User: How does a nanobody grip a largely helical surface that mixes greasy side chains with charges of both signs? The target is an alpha-D-phosphohexomutase alpha/beta/alpha domain-containing protein from a Candidatus Lokiarchaeota archaeon.

Target sequence: MFPYFNKTRDGIFAAVKIIEILVKSGKKISDLVAQLPRYFSRRERVRIKNKNISLIIELVKKELINEGENVEQIDQDLRFGKGKEWFVLIHPSNTEPIIRVISEAKRESLARVHCEVTTKLIKLIIKGM

Starting nanobody: QVQLVESGGGLVQPGGSLRLSCAASGFDMMEYRMSWVRQAPGEGFEWVSSINPFGGIKDGDSAKGRFTTSRDDAKNTLYLQMSNLQPEDTGVYYCATSDNYISGGEYTSWGQGTQVTVSS

A model of the two together, with the target as the first chain:
């Protein structure tokens, strides 16, 4: 890990250090960027119209627990995930008749898939109400 | 076009091991509940195990303690590591998908199966 940098003067120092690493390692800049931690994010909205938000959250939580997820609930927000690899947040809007699904993961495909599957689960539950 | 191709079956002695593979093409298997299902001669289908889109695994009674299901996202391939195989494990093993990602549902796509025979 590089030492701490001041924004204004350390810009030139950071550039020189990056060049030095490339020369010493024989690596491309793309290789070095790939070593930095990356998190991908996906977001979706689910319209709920006049359905009961509290009941939706209760049923979604029940199904996620049935699938083996460790679901945390704070107020009406649901969160589940796997350590530092990924998480999903289900967040009902206070001002609009929607539920937000927020998915973050170390891989783009995980963030996308977890968001899509969670969104579909919520829609299926709403449809069955 | 959606395809599921199972492989890795064969003849093995009791107590032996096999690793089955299911290569998927035309879709991303991460988006689906993927299952192993088997059919013994003259029997109906028996669910063996499943992996859901979040990576959660559920095992049927026949699989517990002996079979391990896994998925390689990069290869779009599902695996079943079978150990301590017995004659009652003989059958055709299928890889199957379900559109219901979290809740139960019907299988929508199947492979052609791979034969596993456990015999002396």
């Amino acid at each position: 890990m590089f030492p701490y940098f001041n924004k204004t003067r350390d810009g030139i120092f950071a550039a020189v250090k990056i060049i030095e690493i490339l020369v010493k390692s024989g690596k491309k800049i793309s290789d070095l960027v790939a070593q930095l931690p990356r998190y991908f994010s996906r977001r979706e909205r689910v319209r709920i119209k006049n359905k009961n938000i509290s009941l939706i959250i209760e049923l979604v939580k029940k199904e996620l627990i049935n699938e083996g997820e460790n679901v945390e609930q704070i107020d009406q927000d649901l969160r589940f995930g796997k350590g530092k690899e990924w998480f999903v947040l289900i967040h009902p809007s206070n001002t609009e008749p929607i539920i937000r699904v927020i998915s973050e993961a170390k891989r783009e495909s995980l963030a996308r898939v977890h968001c899509e599957v969670t969104t579909k689960l919520i829609k299926l539950i709403i449809k069955g109400m | 076009q959606v395809q599921l191709v199972e492989s890795g079956g064969g003849l093995v002695q009791p107590g032996g091991s096999l690793r089955l593979s299911c290569a998927a093409s035309g879709f991303d298997m991460m988006e689906y509940r993927m299952s192993w299902v088997r059919q013994a001669p003259g029997e109906g289908f028996e669910w063996v195990s499943s992996i859901n889109p979040f990576g959660g695994i559920k095992d049927g009674d026949s699989a517990k303690g002996r079979f391990t299901t896994s998925r390689d996202d990069a290869k779009n391939t599902l695996y079943l590591q079978m150990s301590n195989l017995q004659p009652e494990d003989t059958g055709v093993y299928y890889c199957a998908t379900s559109d219901n990602y979290i809740s139960g549902g019907e299988y929508t796509s199947w492979g052609q199966g791979t034969q596993v025979t456990v015999s002396s």

Advisor: It has to cover the nonpolar patches without stranding charges away from water. Every structure and binding effect here is computed, and none is measured. Numbering runs sequentially along each chain, not by an antibody scheme. Each nanobody mutant is compared with the parent, the best design so far.

User: Would Met30→Trp, Glu31→Arg and Pro53→Thr make a stronger or weaker candidate?

Advisor: Far weaker, by prediction, so the parent stays. Originally, Met30 lies against target Ser109, Leu110 and Val113, Glu31 pairs with target Arg112, and Pro53 touches target Val117. The mutant has no reliable pose, so the cause is unclear.

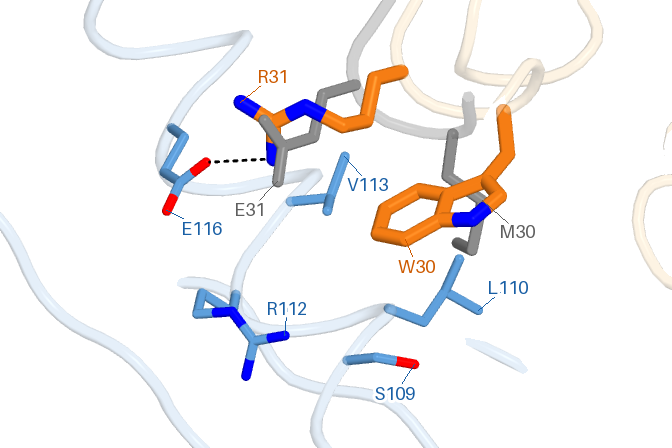
Met30→Trp and Glu31→Arg near target Leu110, Arg112 and Val113, with old side chains gray, new ones orange and target residues blue. In every panel, a dashed line is a polar contact in that particular model; the text follows the consensus of the predictions, so the two can differ.

User: So if I introduce Met30→Tyr and Tyr101→Glu, does binding go down?

Advisor: Yes, predicted binding drops sharply, leaving no trustworthy placement. Tyr101, in CDR3, normally covers target Val117, and a carboxylate probably suits that greasy spot poorly, though the edit at 30 may contribute.

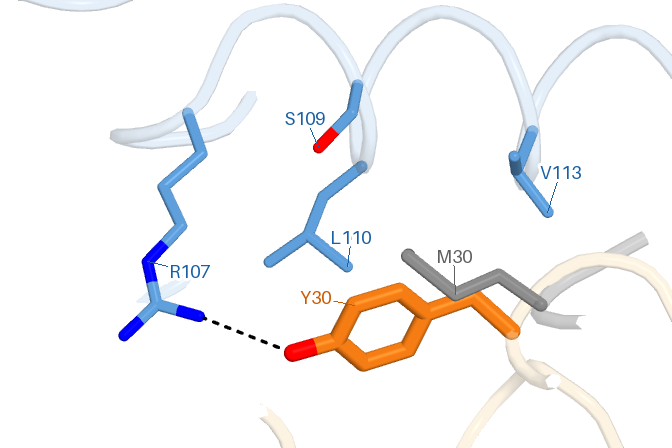
Met30→Tyr beside target Ser109, Leu110 and Val113.

User: Does binding survive Glu31→Pro and Phe54→Val intact?

Advisor: No, it is expected to weaken greatly, and the pose becomes uncertain. Phe54, in CDR2, nestles among target Phe80, Trp86, His114 and Val117, a space valine may be too small to fill. Proline also removes the salt bridge from 31 and constrains CDR1.

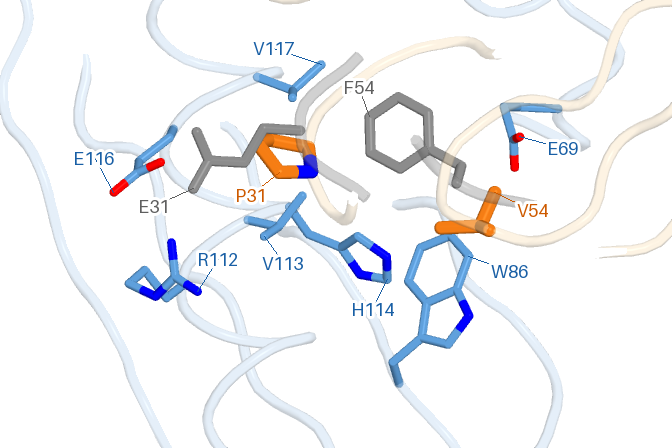
Phe54→Val and Glu31→Pro, laid onto the parent's pose, near target Trp86, Arg112 and His114.

User: Would Phe54→Tyr, Gly56→Ser and Asn100→Pro be stronger or weaker?

Advisor: Stronger, the predictions say, and this becomes the parent. Tyr54 keeps the ring's contacts, adds target Leu64 and Glu69, and hydrogen-bonds to target Thr118. Ser56 bonds to target Glu69, where glycine had no steady contact; position 100 has none before or after. Binder Asn52 switches from target Glu67 to Glu69, while Lys58 loses its salt bridge and Ile102 a contact. The new hydroxyls plausibly help, but neither is tested alone.

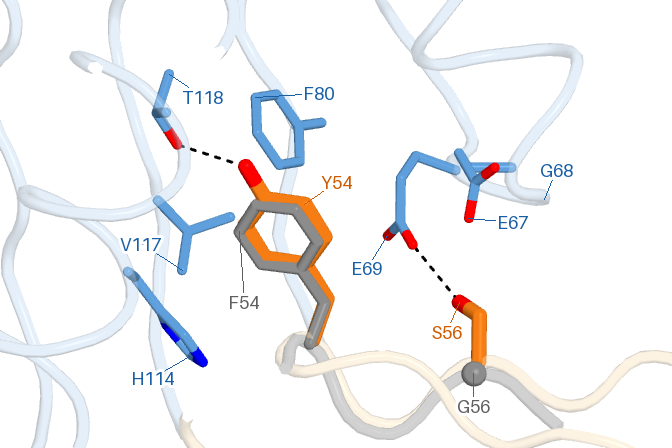
Phe54→Tyr and Gly56→Ser beside target Glu69, Phe80 and Thr118.

User: If I add Met30→His, Arg33→Asn and Tyr101→Asp, does binding go down?

Advisor: Yes, steeply in the prediction, with no dependable pose. Two nonpolar contacts receive more polar side chains, and Arg33's salt bridge to target Glu67 is removed. Any of these could matter.

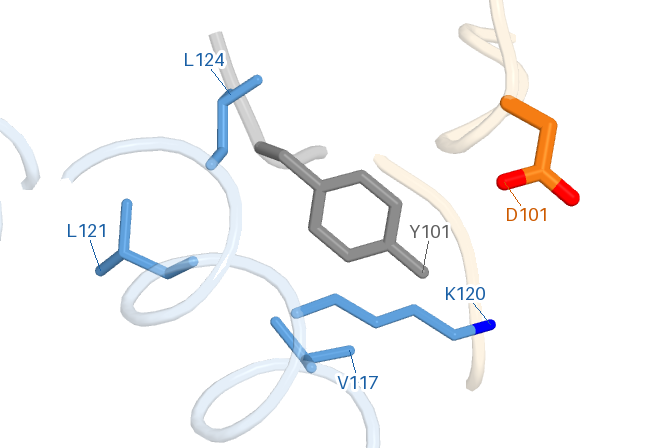
Tyr101→Asp, laid onto the parent's pose, near target Val117 and Leu121.

User: Does binding survive Glu31→Arg and Tyr101→Phe?

Advisor: Yes, and it is predicted to improve, so both edits carry forward. Glu31 paired with target Arg112 but sat near Glu116; Arg31 reverses that, bridging to Glu116 beside the like-charged Arg112. Phe101 extends the ring's coverage from target Val117 to Leu121, perhaps settling better without the hydroxyl. Binder Asn52 also regains target Glu67. Neither edit can take sole credit, but Arg31 alone cannot explain the earlier mutant's collapse.

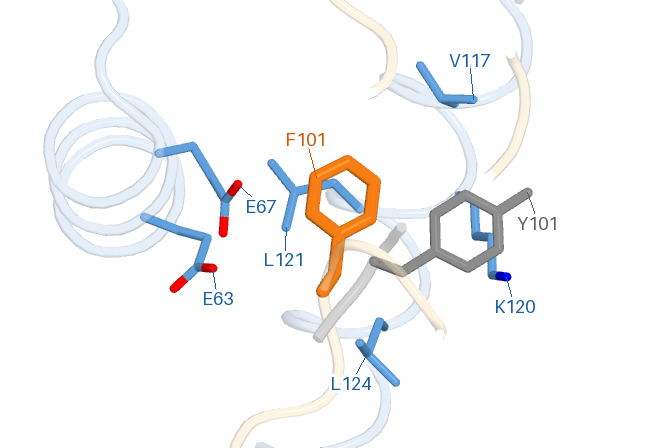
Tyr101→Phe near target Val117 and Leu121.

User: Would Asn52→Leu, Tyr54→Val and Ile102→Leu be stronger or weaker?

Advisor: Much weaker, as modelled, and no convincing pose emerges. Leucine cannot reproduce Asn52's hydrogen bonds to target Glu67's backbone and side chain, and valine again replaces the ring at 54. Ile102 only grazes target Leu124, so its edit seems the least likely cause.

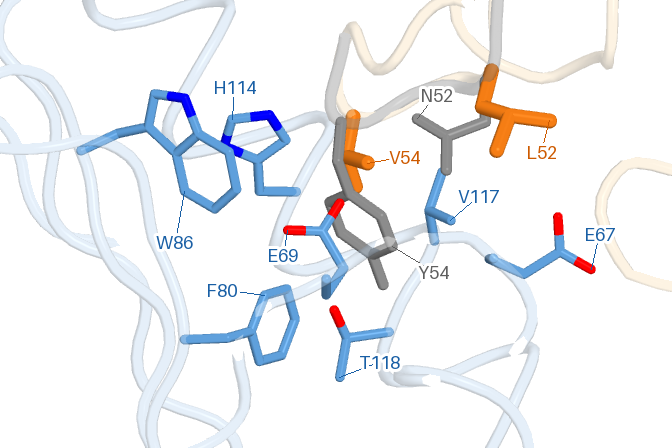
Tyr54→Val and Asn52→Leu near target Glu67, Phe80 and Trp86.

User: With Arg31→Phe and Asn52→Tyr, does binding go down?

Advisor: Yes, computed binding falls. Phe31 rests on target Val113, Glu116 and Val117 but makes no salt bridge. Tyr52 leans on target Glu67 without asparagine's hydrogen bonds, and binder Arg33 loses its bridge there too. Extra contacts from Phe101 apparently fail to compensate.

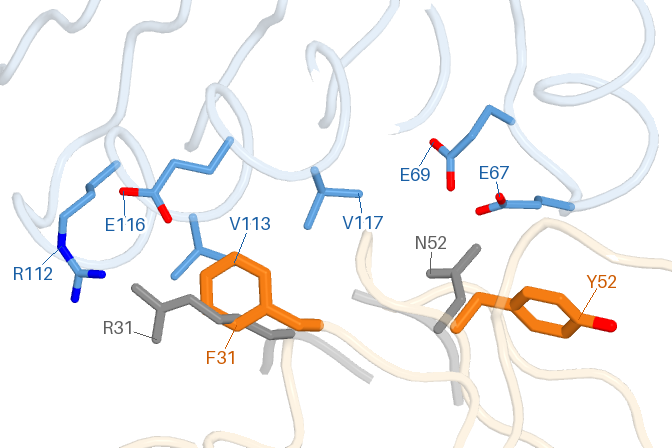
Arg31→Phe and Asn52→Tyr near target Glu67, Val113 and Glu116.

User: Does binding survive Pro53→Leu and Phe101→Ile?

Advisor: No, the predicted loss is large. Leu53 still touches target Val117, but Ile101 keeps only Leu121. Binder Tyr54 also leaves Val117, Asn52 loses its bond to target Glu67, and framework Asp73 parts from target Arg107. Despite new hydrogen bonds from binder Ser103, the central fit seems looser.

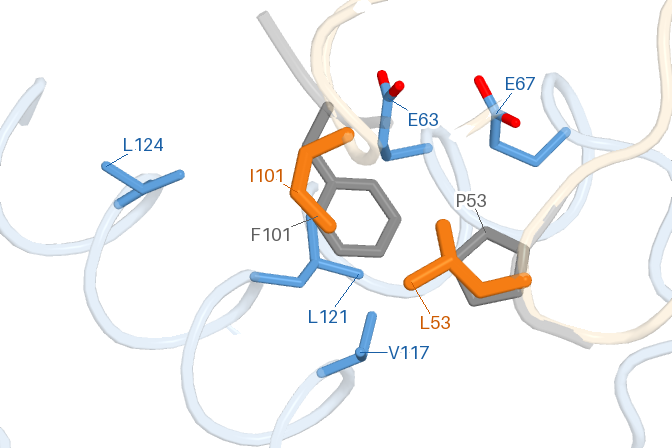
Phe101→Ile and Pro53→Leu around target Val117 and Leu121.

User: Would Met30→Phe and Arg31→Leu be stronger or weaker?

Advisor: Neither; they are predicted to be about equivalent, and the parent stays. Phe30 covers target Leu110 and Val113 as methionine does. Leu31 keeps Val113 and gives up the Glu116 bridge, while binder Asp28 pairs with target Arg112. Position 31 thus seems able to do without a charge in this combination.

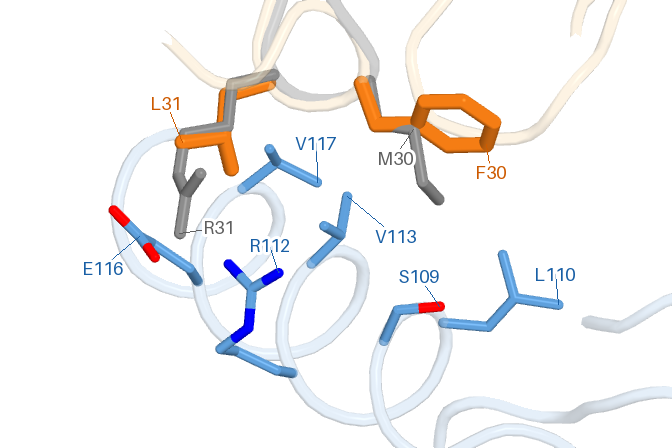
Arg31→Leu and Met30→Phe near target Leu110, Val113 and Glu116.

User: If I introduce Pro53→Met and Asp99→Glu, does binding go down?

Advisor: No, it holds roughly steady in the model, and neither edit is kept. Met53 retains target Val117 and reaches Glu67, although binder Asn52 and Lys58 each lose a contact with that glutamate. Glu99 preserves aspartate's salt bridge to target Lys120, suggesting either length serves.

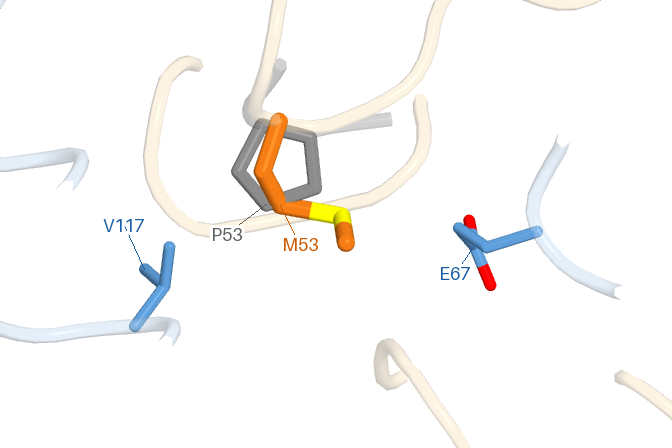
Pro53→Met beside target Glu67 and Val117.

User: Does binding survive Arg31→Lys and Pro53→Glu?

Advisor: No, it is predicted to weaken severely. Lys31 reproduces arginine's contacts, so suspicion falls on Glu53, which puts a charge against nonpolar target Val117. Binder Phe101 slips off that valine, and Asn52 loses a bond to target Glu67.

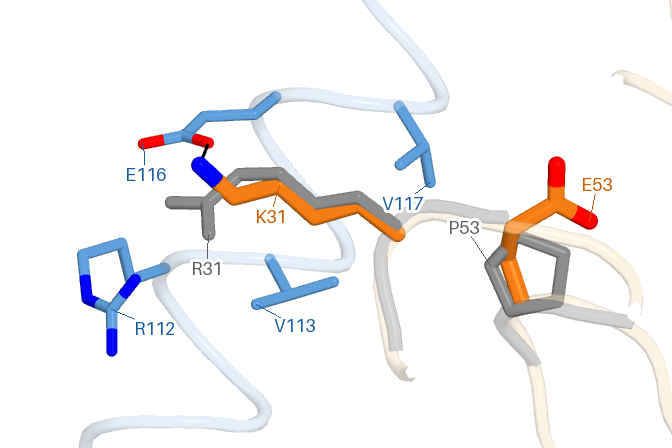
Arg31→Lys and Pro53→Glu near target Glu116 and Val117.

User: Would Arg31→Ser, Lys58→Tyr and Phe101→Leu be stronger or weaker?

Advisor: Far weaker, the modelling suggests. Ser31 only brushes target Val113 and Val117, with no salt bridge. Tyr58 trades lysine's hydrogen bond to target Asn66's backbone for bonds to Glu67. Leu101, like isoleucine, holds target Leu121 but misses Val117, hinting that spanning both takes a ring.

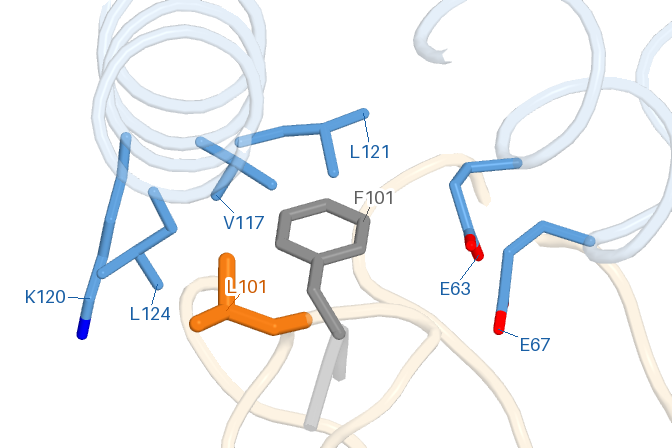
Phe101→Leu near target Val117 and Leu121.

User: With Asp28→Ser and Asn52→Arg, does binding go down?

Advisor: Yes, heavily by prediction, and the pose is unresolved. Asp28 has only glancing contact with target Arg112 and Val113. Arginine might seem suited to target Glu67, but it may be too long for the spot where Asn52 bonds.

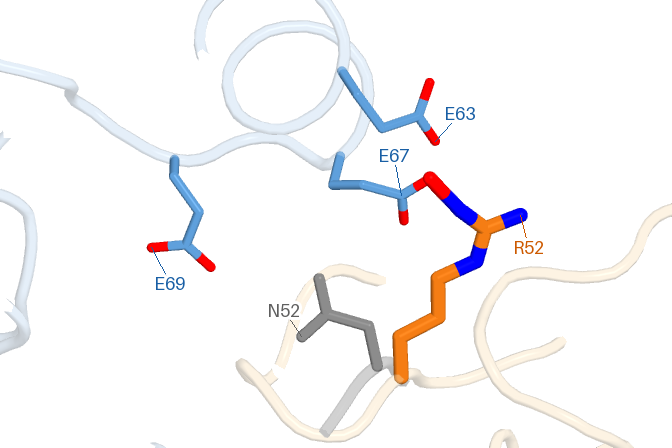
Asn52→Arg near target Glu63, Glu67 and Glu69.

User: Does binding survive Arg33→Leu and Tyr54→Arg?

Advisor: No, it is expected to weaken drastically, without a credible pose. Leucine cannot pair with target Glu67, and arginine would bring a charge to the site beside target Phe80 and Trp86. Their separate effects are unknown.

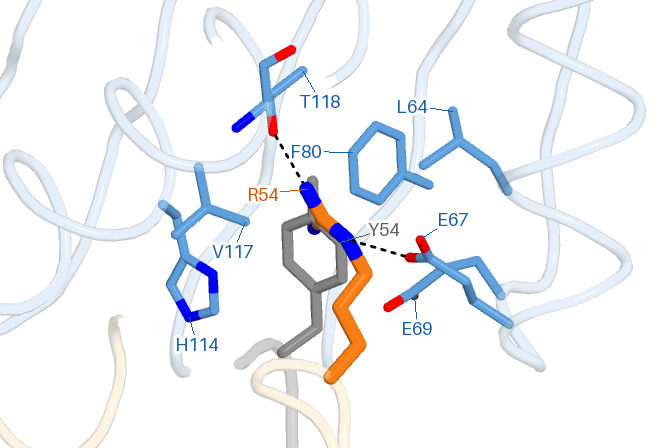
Tyr54→Arg near target Phe80, His114 and Thr118.

User: Which design comes out best?

Advisor: The one carrying Glu31→Arg, Phe54→Tyr, Gly56→Ser, Asn100→Pro and Tyr101→Phe. It is predicted to bind far better than the start, with a confidently modelled interface.

Final sequence: QVQLVESGGGLVQPGGSLRLSCAASGFDMMRYRMSWVRQAPGEGFEWVSSINPYGSIKDGDSAKGRFTTSRDDAKNTLYLQMSNLQPEDTGVYYCATSDPFISGGEYTSWGQGTQVTVSS

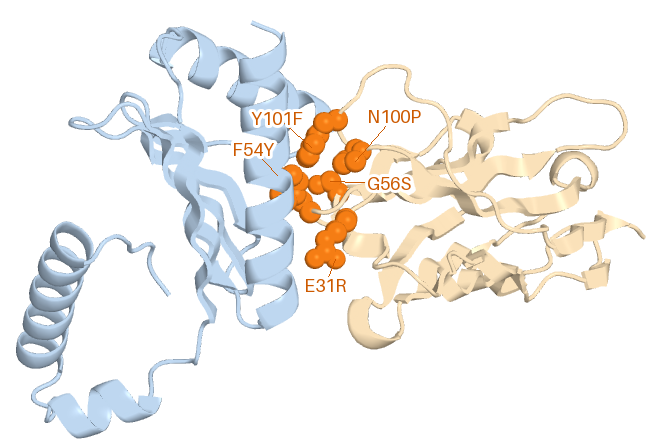
The final complex, with the target pale blue, the binder pale orange and side chains differing from the start as orange spheres.

User: So what does this target want from a binder?

Advisor: The predictions favor two aromatic anchors: tyrosine at 54, among target Phe80, Trp86 and His114 and bonded to Thr118, and phenylalanine at 101, across target Val117 and Leu121. Nonpolar support comes from methionine or phenylalanine at 30 and proline or methionine at 53, though greasiness alone is no guarantee. Position 31 accepts arginine, or leucine alongside Phe30.

Around this core, they favor binder Arg33 and Asn52 facing target Glu67, Ser56 facing Glu69, Lys58 at Asn66's backbone, and acids at 73 and 99 for target Arg107 and Lys120.

Since the edits come in groups, the cautions are inferences: avoid losing either ring, putting charges at 53, 54 or 101, and replacing Arg33 or Asn52.